# Tuning a nanobody against the sporulation protein YqfC

This site on YqfC, a sporulation protein from Clostridia, mixes greasy aliphatic side chains and a tyrosine with amides and acids, spread over helices, loops and strands. A binder has to cover the nonpolar surface while compensating the polar groups for the water it displaces.

The target sequence, which may be one domain of the protein: MVKKNKKNISRIDRLLEIPQEIYSNVPKITITGFNEMIIENFKGILEYEDYYIRINTSLGIINVNGYELRLENMTNDDIKVTGKIEKFDIERNFDE

The starting nanobody (VHH): EVQLVESGGGVVQPGGSLRLSCAASGFDMFLYRMSWVRQAPGKGPEWVSSIIGVLNKIYYADSVKGRFTISRDNSKNTLYLQMNSLRPEDTALYYCAREGRPSKGGIDKSSQGTLVTVSS

Structure prediction before any mutation:
């Protein structure tokens, strides 16, 4: 059986951690019209209602208000808000 | 089943070019941070390049900037590394890799590697 005994080959995934400092962790917000907002480099979803969404990032929280709001993951690091966006604001982390 | 299958390695003279390909199956490559890493004979592994995010943000190690180009084709679920102006010190076993979630630099899947030899 060739059970996962690729012991000589798969060690690279245990020997190398990719340096995270090479990547930007800064959230980037792109709004198209008033119906679509893309947030790159998000960390998680704190609240999700069709009228109110709170998204966690490395720099703070993005609050989105509107109606018919939906979340759609674009990648594991990026998320899209669709619907009728009425306003948004940010809550900065304490250390700026 | 998640798999990464690479191809395109070989022997080339200094100054030459090669293009590596890495076909992914069992997952959408677009969702993940994807990287090329290499291991030269007798040395530890070295990160080469990454492509991440919805807009394909690209990062290179200083040693390959200006010579190597990473790209991916999401319709073919395939990652590429175009290597130009190759030098003897680029000789290594090259791997494509997927970072795990949550992303903290750990590789949760990698290919078996393809050998690139640059010699006169």
């Amino acid at each position: 059986m060739v059970k996962k005994n690729k012991k000589n080959i798969s060690r690279i995934d245990r020997l190398l951690e990719i340096p995270q400092e090479i990547y930007s962790n800064v959230p980037k917000i792109t709004i198209t019209g008033f119906n679509e907002m893309i947030i790159e480099n998000f960390k998680g979803i704190l609240e999700y209602e069709d009228y109110y969404i709170r998204i966690n990032t490395s720099l703070g929280i993005i609050n989105v208000n509107g109606y018919e709001l939906r979340l759609e993951n674009m990648t594991n690091d990026d998320i899209k808000v669709t619907g009728k966006i009425e306003k948004f604001d940010i809550e900065r982390n304490f250390d700026e | 089943e998640v798999q990464l299958v690479e191809s395109g390695g070989g022997v080339v003279q200094p100054g030459g070019s090669l293009r590596l390909s890495c076909a992914a199956s069992g997952f959408d490559m677009f969702l993940y941070r994807m990287s090329w890493v290499r291991q030269a004979p007798g040395k530890g592994p070295e990160w080469v390049s990454s492509i991440i995010g919805v807009l394909n943000k690209i990062y290179y190690a200083d040693s390959v900037k200006g010579r190597f180009t990473i790209s991916r084709d999401n319709s073919k679920n395939t990652l590429y590394l175009q290597m130009n102006s190759l030098r003897p010190e680029d000789t290594a076993l090259y791997y494509c890799a997927r970072e795990g979630r949550p992303s903290k630099g750990g590789i949760d899947k990698s290919s078996q590697g393809t050998l690139v030899t640059v010699s006169s």

All structures and all changes in binding described here are computed, and none has been checked by experiment. Numbering runs sequentially along each chain and follows no antibody scheme. Each design is made from the best one so far, called the template. Mutations are always in the binder, and target residues are labelled as such.

## Alanine in place of Ser103

Ser103, in the third binding loop (CDR3), only grazes target Gln20. With alanine there, predicted binding is essentially unchanged, and the starting nanobody remains the template. Ala103 brushes target Gln20 and Asp77, so the hydroxyl probably contributes little.

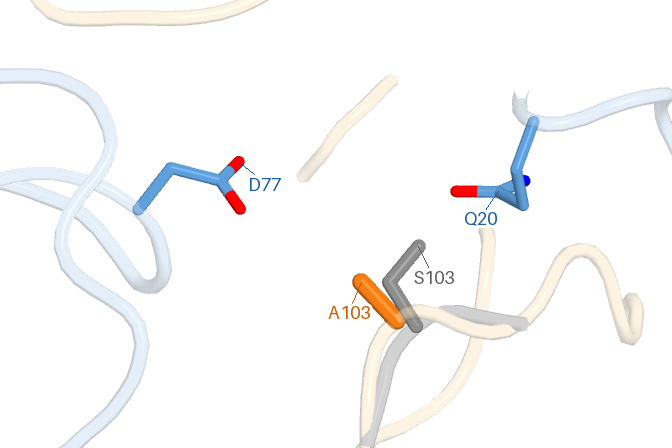
Alanine in place of Ser103 near target Gln20 and Asp77, with the old side chain gray, the new one orange and target residues blue. These views use one predicted model apiece and draw its polar contacts as dashes; the text counts only contacts that most of the models share.

## Phenylalanine in place of Leu31, tyrosine in place of Arg33

In CDR1, Leu31 rests on target Thr75 and hydrogen-bonds through its backbone to target Asn76. Arg33 lies against target Tyr23, hydrogen-bonds to target Gln20 and forms a salt bridge with target Asp77.

This design is less likely to bind, by the model, and is dropped. No reliable pose emerges. Tyrosine cannot supply the salt bridge, which is a plausible cause, though the bulk of phenylalanine may also matter.

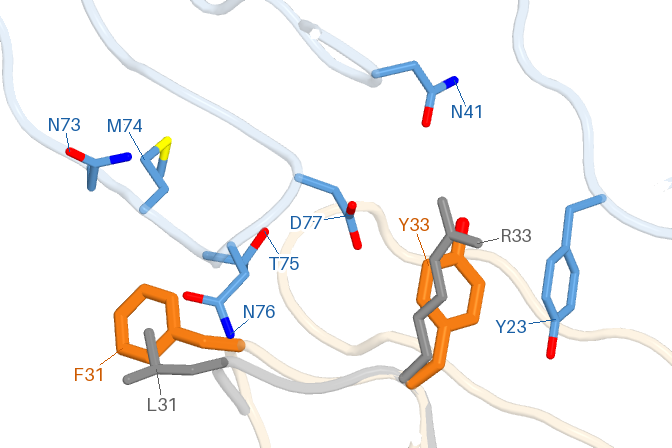
Phenylalanine in place of Leu31 and tyrosine in place of Arg33, overlaid on the template's pose near target Tyr23, Thr75, Asn76 and Asp77.

## Glycine in place of Ser35, phenylalanine in place of Tyr59

Ser35 lightly contacts target Ile18 and Tyr23. Tyr59 lies against target Ile22 and Tyr23 and hydrogen-bonds to the backbone of target Ser24.

Predicted binding is reduced, so the template stays. The new contacts are uncertain. Phenylalanine lacks the hydroxyl, and glycine may loosen a framework strand, but the two effects cannot be separated.

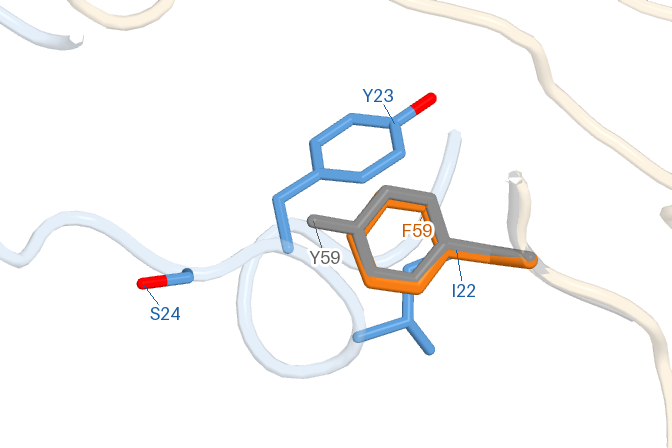
Phenylalanine in place of Tyr59, overlaid on the template's pose beside target Ile22, Tyr23 and Ser24.

## Glutamate in place of Gly53, methionine in place of Tyr59

Gly53, in CDR2, just reaches target Thr75 and Asp78, while Tyr59 covers target Ile22 and Tyr23. The pair gives a predicted loss and is discarded. The model cannot place this binder with confidence. An acid near target Asp78 could be crowded or repelled, and losing the ring at 59 may add to the cost.

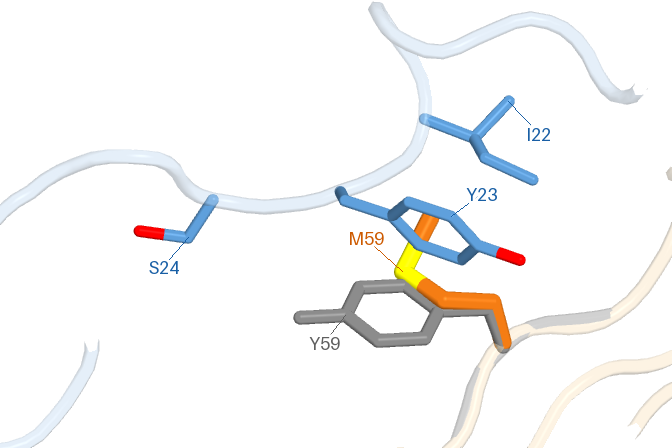
Methionine in place of Tyr59, superimposed on the template's pose with target Ile22, Tyr23 and Ser24.

## Aspartate in place of Tyr32, lysine in place of Arg101

Both original residues meet target Asn76, Tyr32 faintly and Arg101 more closely. Together the mutations are expected to reduce affinity, and neither is kept. There is no dependable pose, and the modest original contacts do not explain the result.

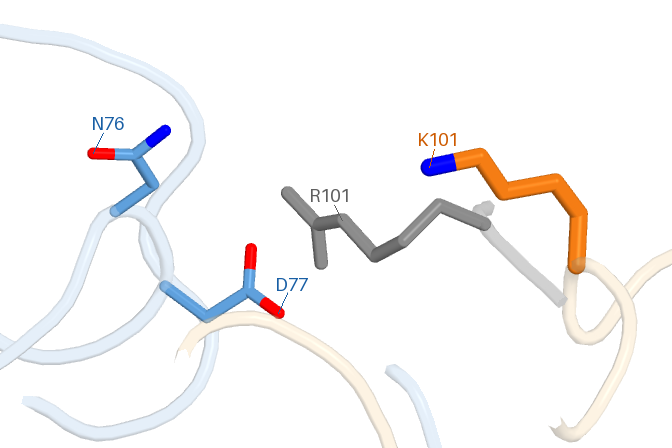
Lysine in place of Arg101, near target Asn76 and Asp77.

## Methionine in place of Ile107

Ile107, late in CDR3, nestles against target Asp13, Leu16 and Ile18. Methionine brings a predicted loss, so isoleucine stays. The bound arrangement is unresolved, but both side chains are nonpolar, which suggests that shape matters. A compact, branched residue may fit this patch better than a long, flexible one.

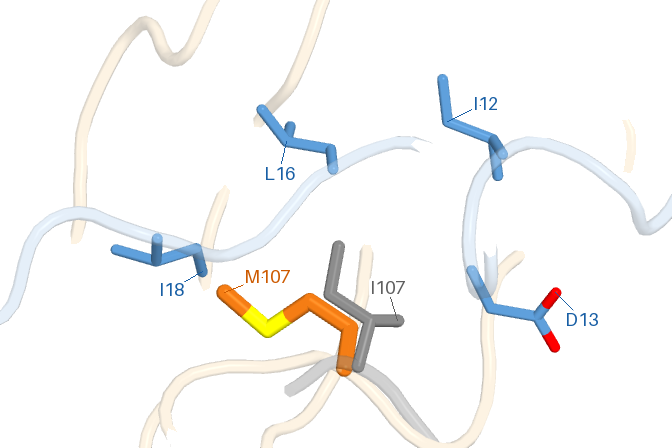
Methionine in place of Ile107, overlaid on the template's pose among target Ile12, Asp13, Leu16 and Ile18.

## Proline in place of Gly53, isoleucine in place of Leu55

Gly53 skims target Thr75 and Asp78, and Leu55 skims target Glu40. The model rates this design less likely to bind, and it is set aside. No trustworthy pose is available. Both replacements restrict the backbone, so CDR2 may struggle to adopt its previous shape.

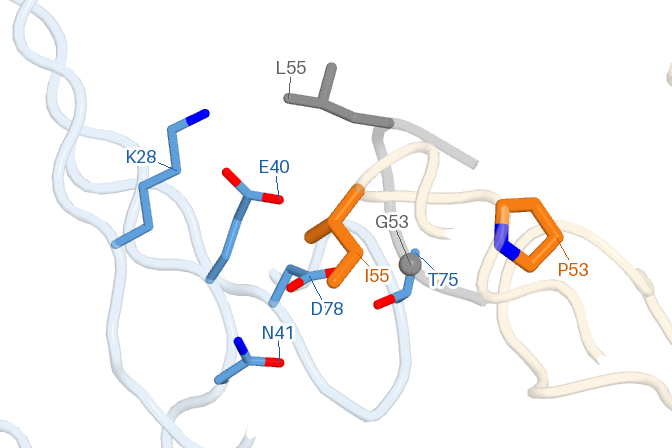
Proline in place of Gly53 and isoleucine in place of Leu55, laid onto the template's pose near target Glu40, Thr75 and Asp78.

## Isoleucine in place of Leu31, lysine in place of Ile52

Leu31 contacts target Thr75 and Asn76, and Ile52 leans on target Tyr23. The result is a large predicted gain, and this design becomes the template.

Lys52 still lies against target Tyr23 and adds a hydrogen bond to target Asn41. Ile31 keeps the contact with target Thr75 and the backbone pairing with target Asn76, but gives up its other hydrogen bond to that residue. Elsewhere, binder Arg33 settles against target Asp77, and binder Arg101 eases off target Asn76. Lysine plausibly suits this spot because its carbon chain covers the ring while its amine reaches a polar partner, though neither mutation is tested alone.

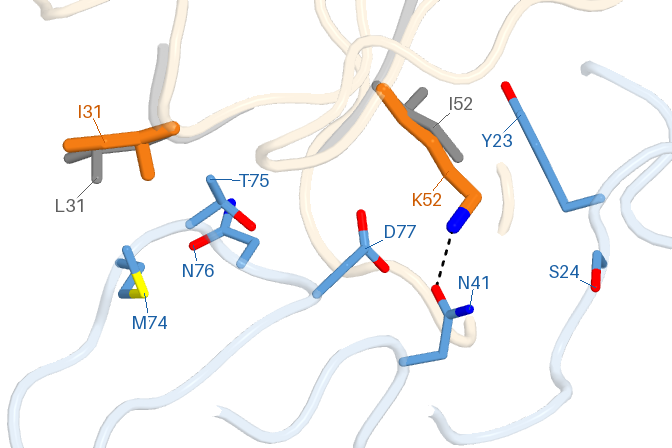
Isoleucine in place of Leu31 and lysine in place of Ile52, with target Tyr23, Asn41, Thr75 and Asn76.

## Proline in place of Ser50

Ser50 both touches and hydrogen-bonds to target Tyr23. Predicted binding is sharply reduced, and serine is retained.

Pro50 contacts target Ile22 and Tyr23 without that hydrogen bond, and the binder shifts. Its Val37 and Pro45 leave target Leu16, its Val37 and Ile107 meet target Leu15, and its Arg33 loses the bond to target Gln20. Proline probably distorts the strand as well as removing a useful hydroxyl.

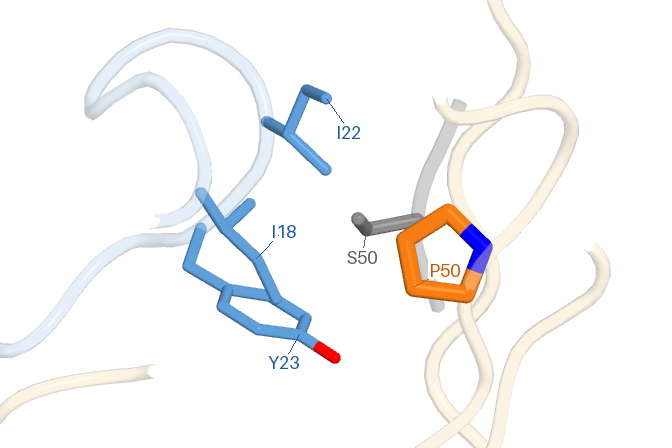
Proline in place of Ser50, beside target Ile18, Ile22 and Tyr23.

## Isoleucine in place of Phe30, proline in place of Arg33

Phe30 sits on target Thr75, and Arg33 engages target Gln20, Tyr23 and Asp77. This design is far less likely to bind, by the model, and goes no further. Its pose is uncertain. Removing Arg33 again accompanies a loss, consistent with a valuable salt bridge, but proline's rigidity or the missing ring at 30 could contribute.

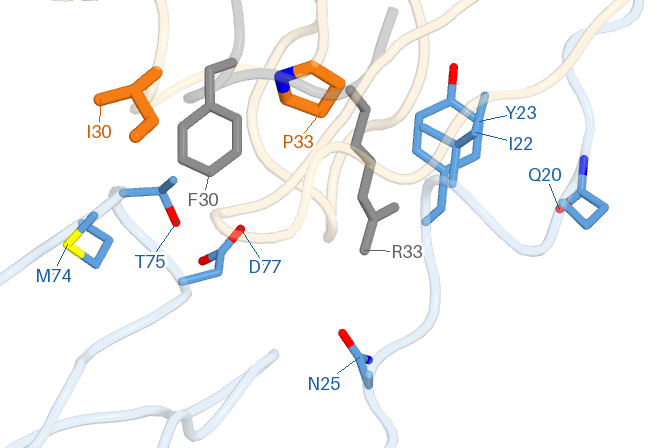
Isoleucine in place of Phe30 and proline in place of Arg33, with target Gln20, Tyr23, Thr75 and Asp77.

## Histidine in place of Gly53, arginine in place of Asp108

Gly53 makes glancing contact with target Thr75 and Asp78, as Asp108 does with target Asp13. A large predicted loss follows, leaving the template as it is. The model settles on no clear pose. Arginine near an acid looks attractive on paper, but any benefit may be outweighed by crowding from histidine at 53.

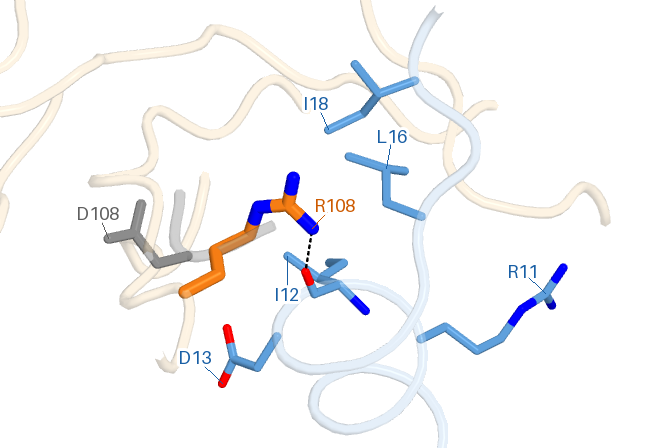
Arginine in place of Asp108, near target Arg11, Ile12 and Asp13.

## Threonine in place of Tyr59, asparagine in place of Lys109

In this template Tyr59 rests on target Ile22 and Tyr23, and Lys109 has no consistent partner. The mutations are expected to reduce affinity and are not adopted.

Thr59 keeps both contacts, and Asn109 grazes target Asp13. The binder's backbone at 50 and 51 gains hydrogen bonds to target Tyr23, but its Ser50 side chain loses one, and its Arg33 and Glu99 both lose theirs to target Gln20. The cost may lie in this rearranged polar network.

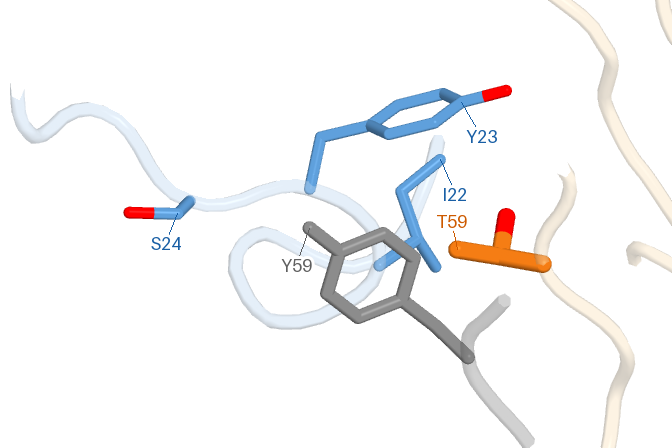
Threonine in place of Tyr59, with target Ile22, Tyr23 and Ser24.

## Arginine in place of Lys57

Lys57, in CDR2, makes no lasting contact with the target. Predicted binding is improved, and Arg57 joins the template. It forms a salt bridge with target Glu40, although it also approaches the positive charge of target Lys28. Since the binder's charge is the same, the gain probably comes from arginine's longer reach and broad guanidinium group, which pairs well with a carboxylate.

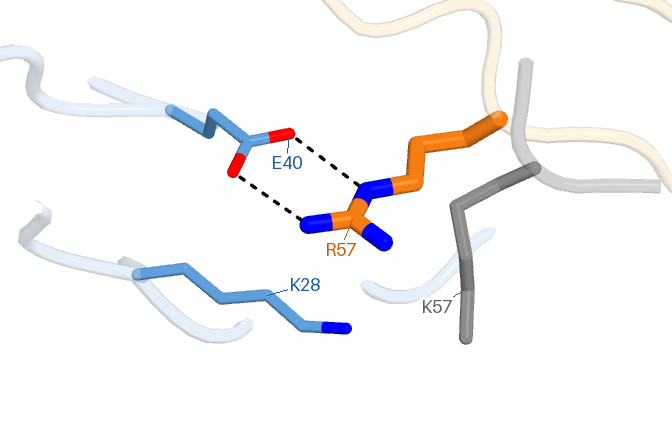
Arginine in place of Lys57, with target Lys28 and Glu40.

## Asparagine in place of Tyr59, leucine in place of Arg101

Tyr59 covers target Ile22 and Tyr23, while Arg101 now only brushes target Asn76. Predicted binding is about the same, so the template stands. Asn59 touches target Ile22 and hydrogen-bonds to its backbone, perhaps making up for the lost contact with target Tyr23. Leu101 remains at the fringe of target Asn76.

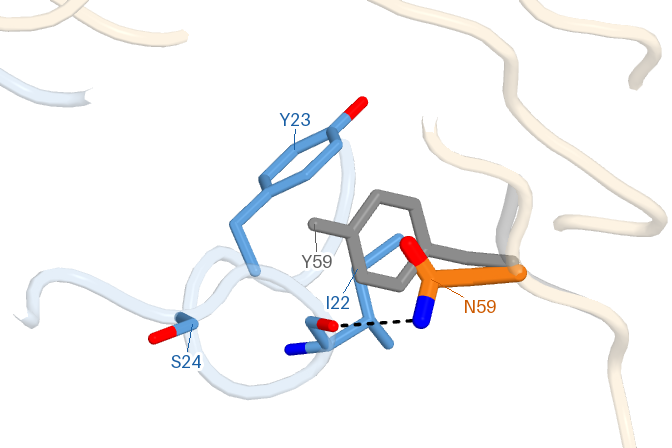
Asparagine in place of Tyr59, beside target Ile22, Tyr23 and Ser24.

## Leucine in place of Ile31, aspartate in place of Tyr32

Ile31 rests on target Thr75 and pairs its backbone with target Asn76, which Tyr32 scarcely reaches. The model sees no real change in binding, and neither mutation is carried forward.

Leu31 recovers its extra backbone hydrogen bond to target Asn76, and Asp32 bonds to the same residue. These bonds may merely repay the cost of displacing water. The tolerance for leucine also hints that Lys52 drives the earlier large gain, though Asp32 clouds the comparison.

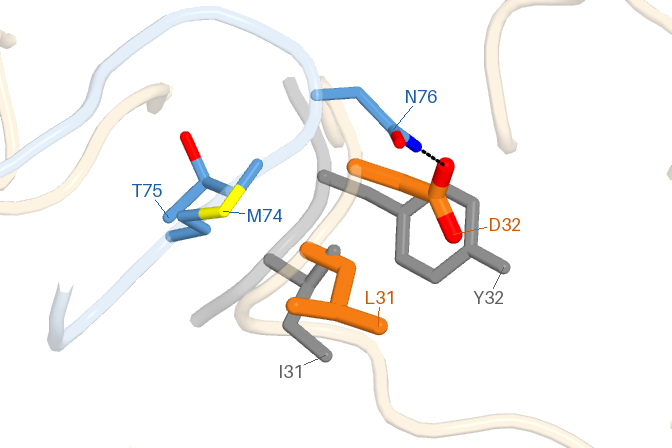
Leucine in place of Ile31 and aspartate in place of Tyr32, with target Met74, Thr75 and Asn76.

## Valine in place of Gly105

Gly105 makes a backbone-to-backbone hydrogen bond with target Ile18. Valine leaves predicted binding roughly level, and the template keeps glycine. Val105 loses the bond and only grazes target Glu17. The contacts do not show why this costs so little.

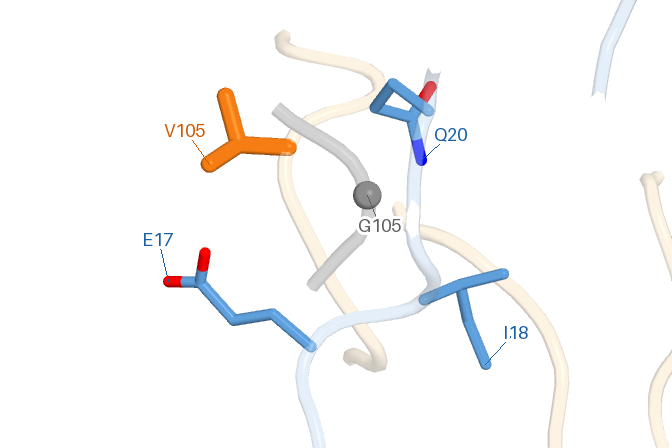
Valine in place of Gly105, near target Glu17, Ile18 and Gln20.

## Leucine in place of Gly53

Gly53 lies just within reach of target Thr75 and Asp78. Leucine is expected to reduce affinity greatly and is rejected. No convincing pose is found, but this time the position is tested alone. Every design replacing Gly53 has fared worse, suggesting that there is no room for a sizeable side chain or that the loop needs glycine's backbone freedom.

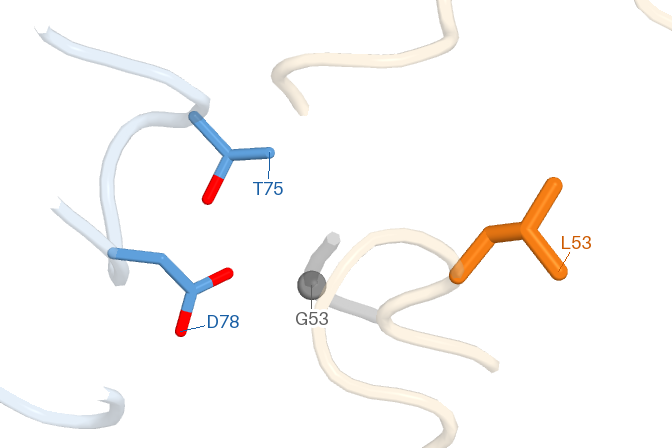
Leucine in place of Gly53, superimposed on the template's pose near target Thr75 and Asp78.

## Tyrosine in place of Glu99

Glu99, at the base of CDR3, lies against target Ile18 and Tyr23 and hydrogen-bonds to target Gln20 and Tyr23. The predicted loss is large, so glutamate stays.

Tyr99 retains only the contact with target Ile18, and the binder moves. Its Ile31 gains contact with target Asn76, but its Arg33 lets go of target Gln20 and Tyr23, and its Ser50 loses the bond to target Tyr23. The bulky ring apparently disrupts a network that the carboxylate helps organize.

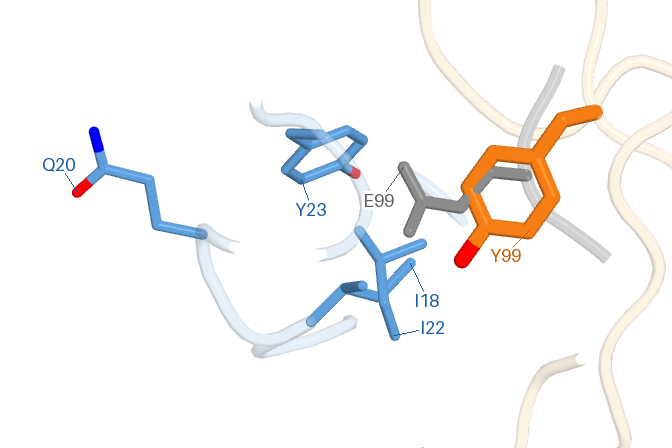
Tyrosine in place of Glu99, among target Ile18, Gln20, Ile22 and Tyr23.

## Asparagine in place of Ser35, tyrosine in place of Val54

Ser35 hardly reaches target Ile18 and Tyr23. Val54 contacts target Met74 and Asp78, with a backbone hydrogen bond to the latter. This design is more likely to bind, by the model, and becomes the template.

Asn35 fits against target Ile18 and hydrogen-bonds to target Tyr23. Tyr54 keeps valine's interactions and extends across target Ile38 and Glu40. Both larger side chains seem to fill unused space, and either or both may account for the gain.

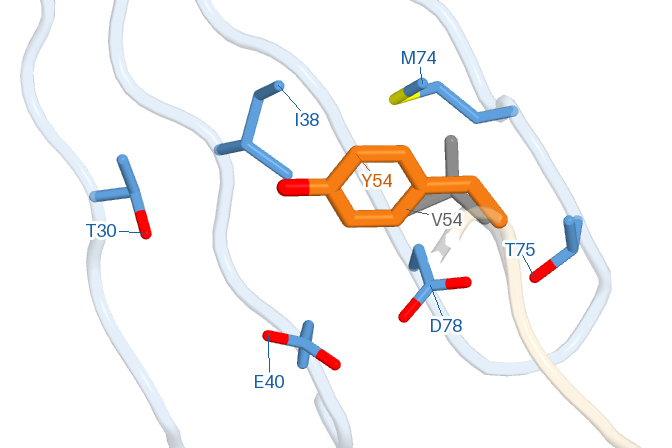
Tyrosine in place of Val54, with target Ile38, Glu40, Met74 and Asp78.

## What this target wants from a binder

The best design overall carries Ile31, Asn35, Lys52, Tyr54 and Arg57, and its predicted binding is far better than that of the starting nanobody.

Its sequence: EVQLVESGGGVVQPGGSLRLSCAASGFDMFIYRMNWVRQAPGKGPEWVSSIKGYLNRIYYADSVKGRFTISRDNSKNTLYLQMNSLRPEDTALYYCAREGRPSKGGIDKSSQGTLVTVSS

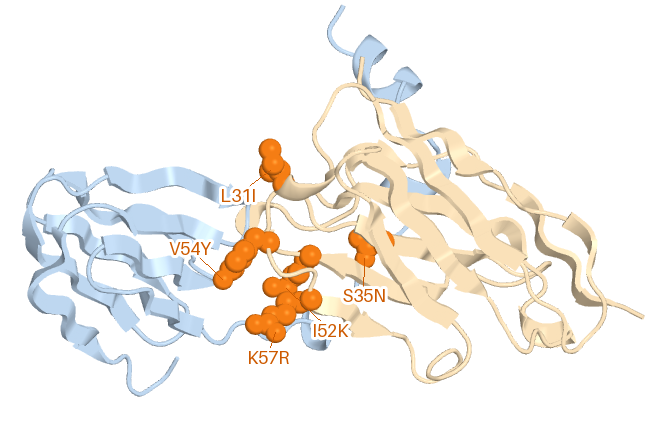
The final complex, with the target pale blue, the binder pale orange and side chains that differ from the start as orange spheres.

The predictions favor a binder that surrounds target Tyr23 with both packing and hydrogen bonds. In the confidently modelled final interface, binder Asn35, Ser50 and Glu99 supply the bonds, while binder Arg33, Lys52 and Tyr59 lie against it. Long, positive side chains suit the nearby polar groups: binder Arg33 pairs with target Asp77, binder Lys52 with target Asn41 and binder Arg57 with target Glu40.

On the target's strands, the model favors a broad aromatic residue at binder position 54, with nonpolar residues at 30 and 31 against target Thr75. The greasy stretch around target Ile12, Leu16, Ile18 and Ile22 is covered by binder Val37, Pro45, Trp47, Tyr95 and Ile107. Of these only 107 is varied, and there isoleucine is preferred to methionine.

The predictions argue against replacing binder Gly53, putting proline at 50, putting a bulky ring at 99 and, on the evidence of paired mutations, giving up Arg33. Binder positions 103 and 105 tolerate the substitutions tried, and 59 can do without its ring in at least one context, but none of those changes brings a predicted gain.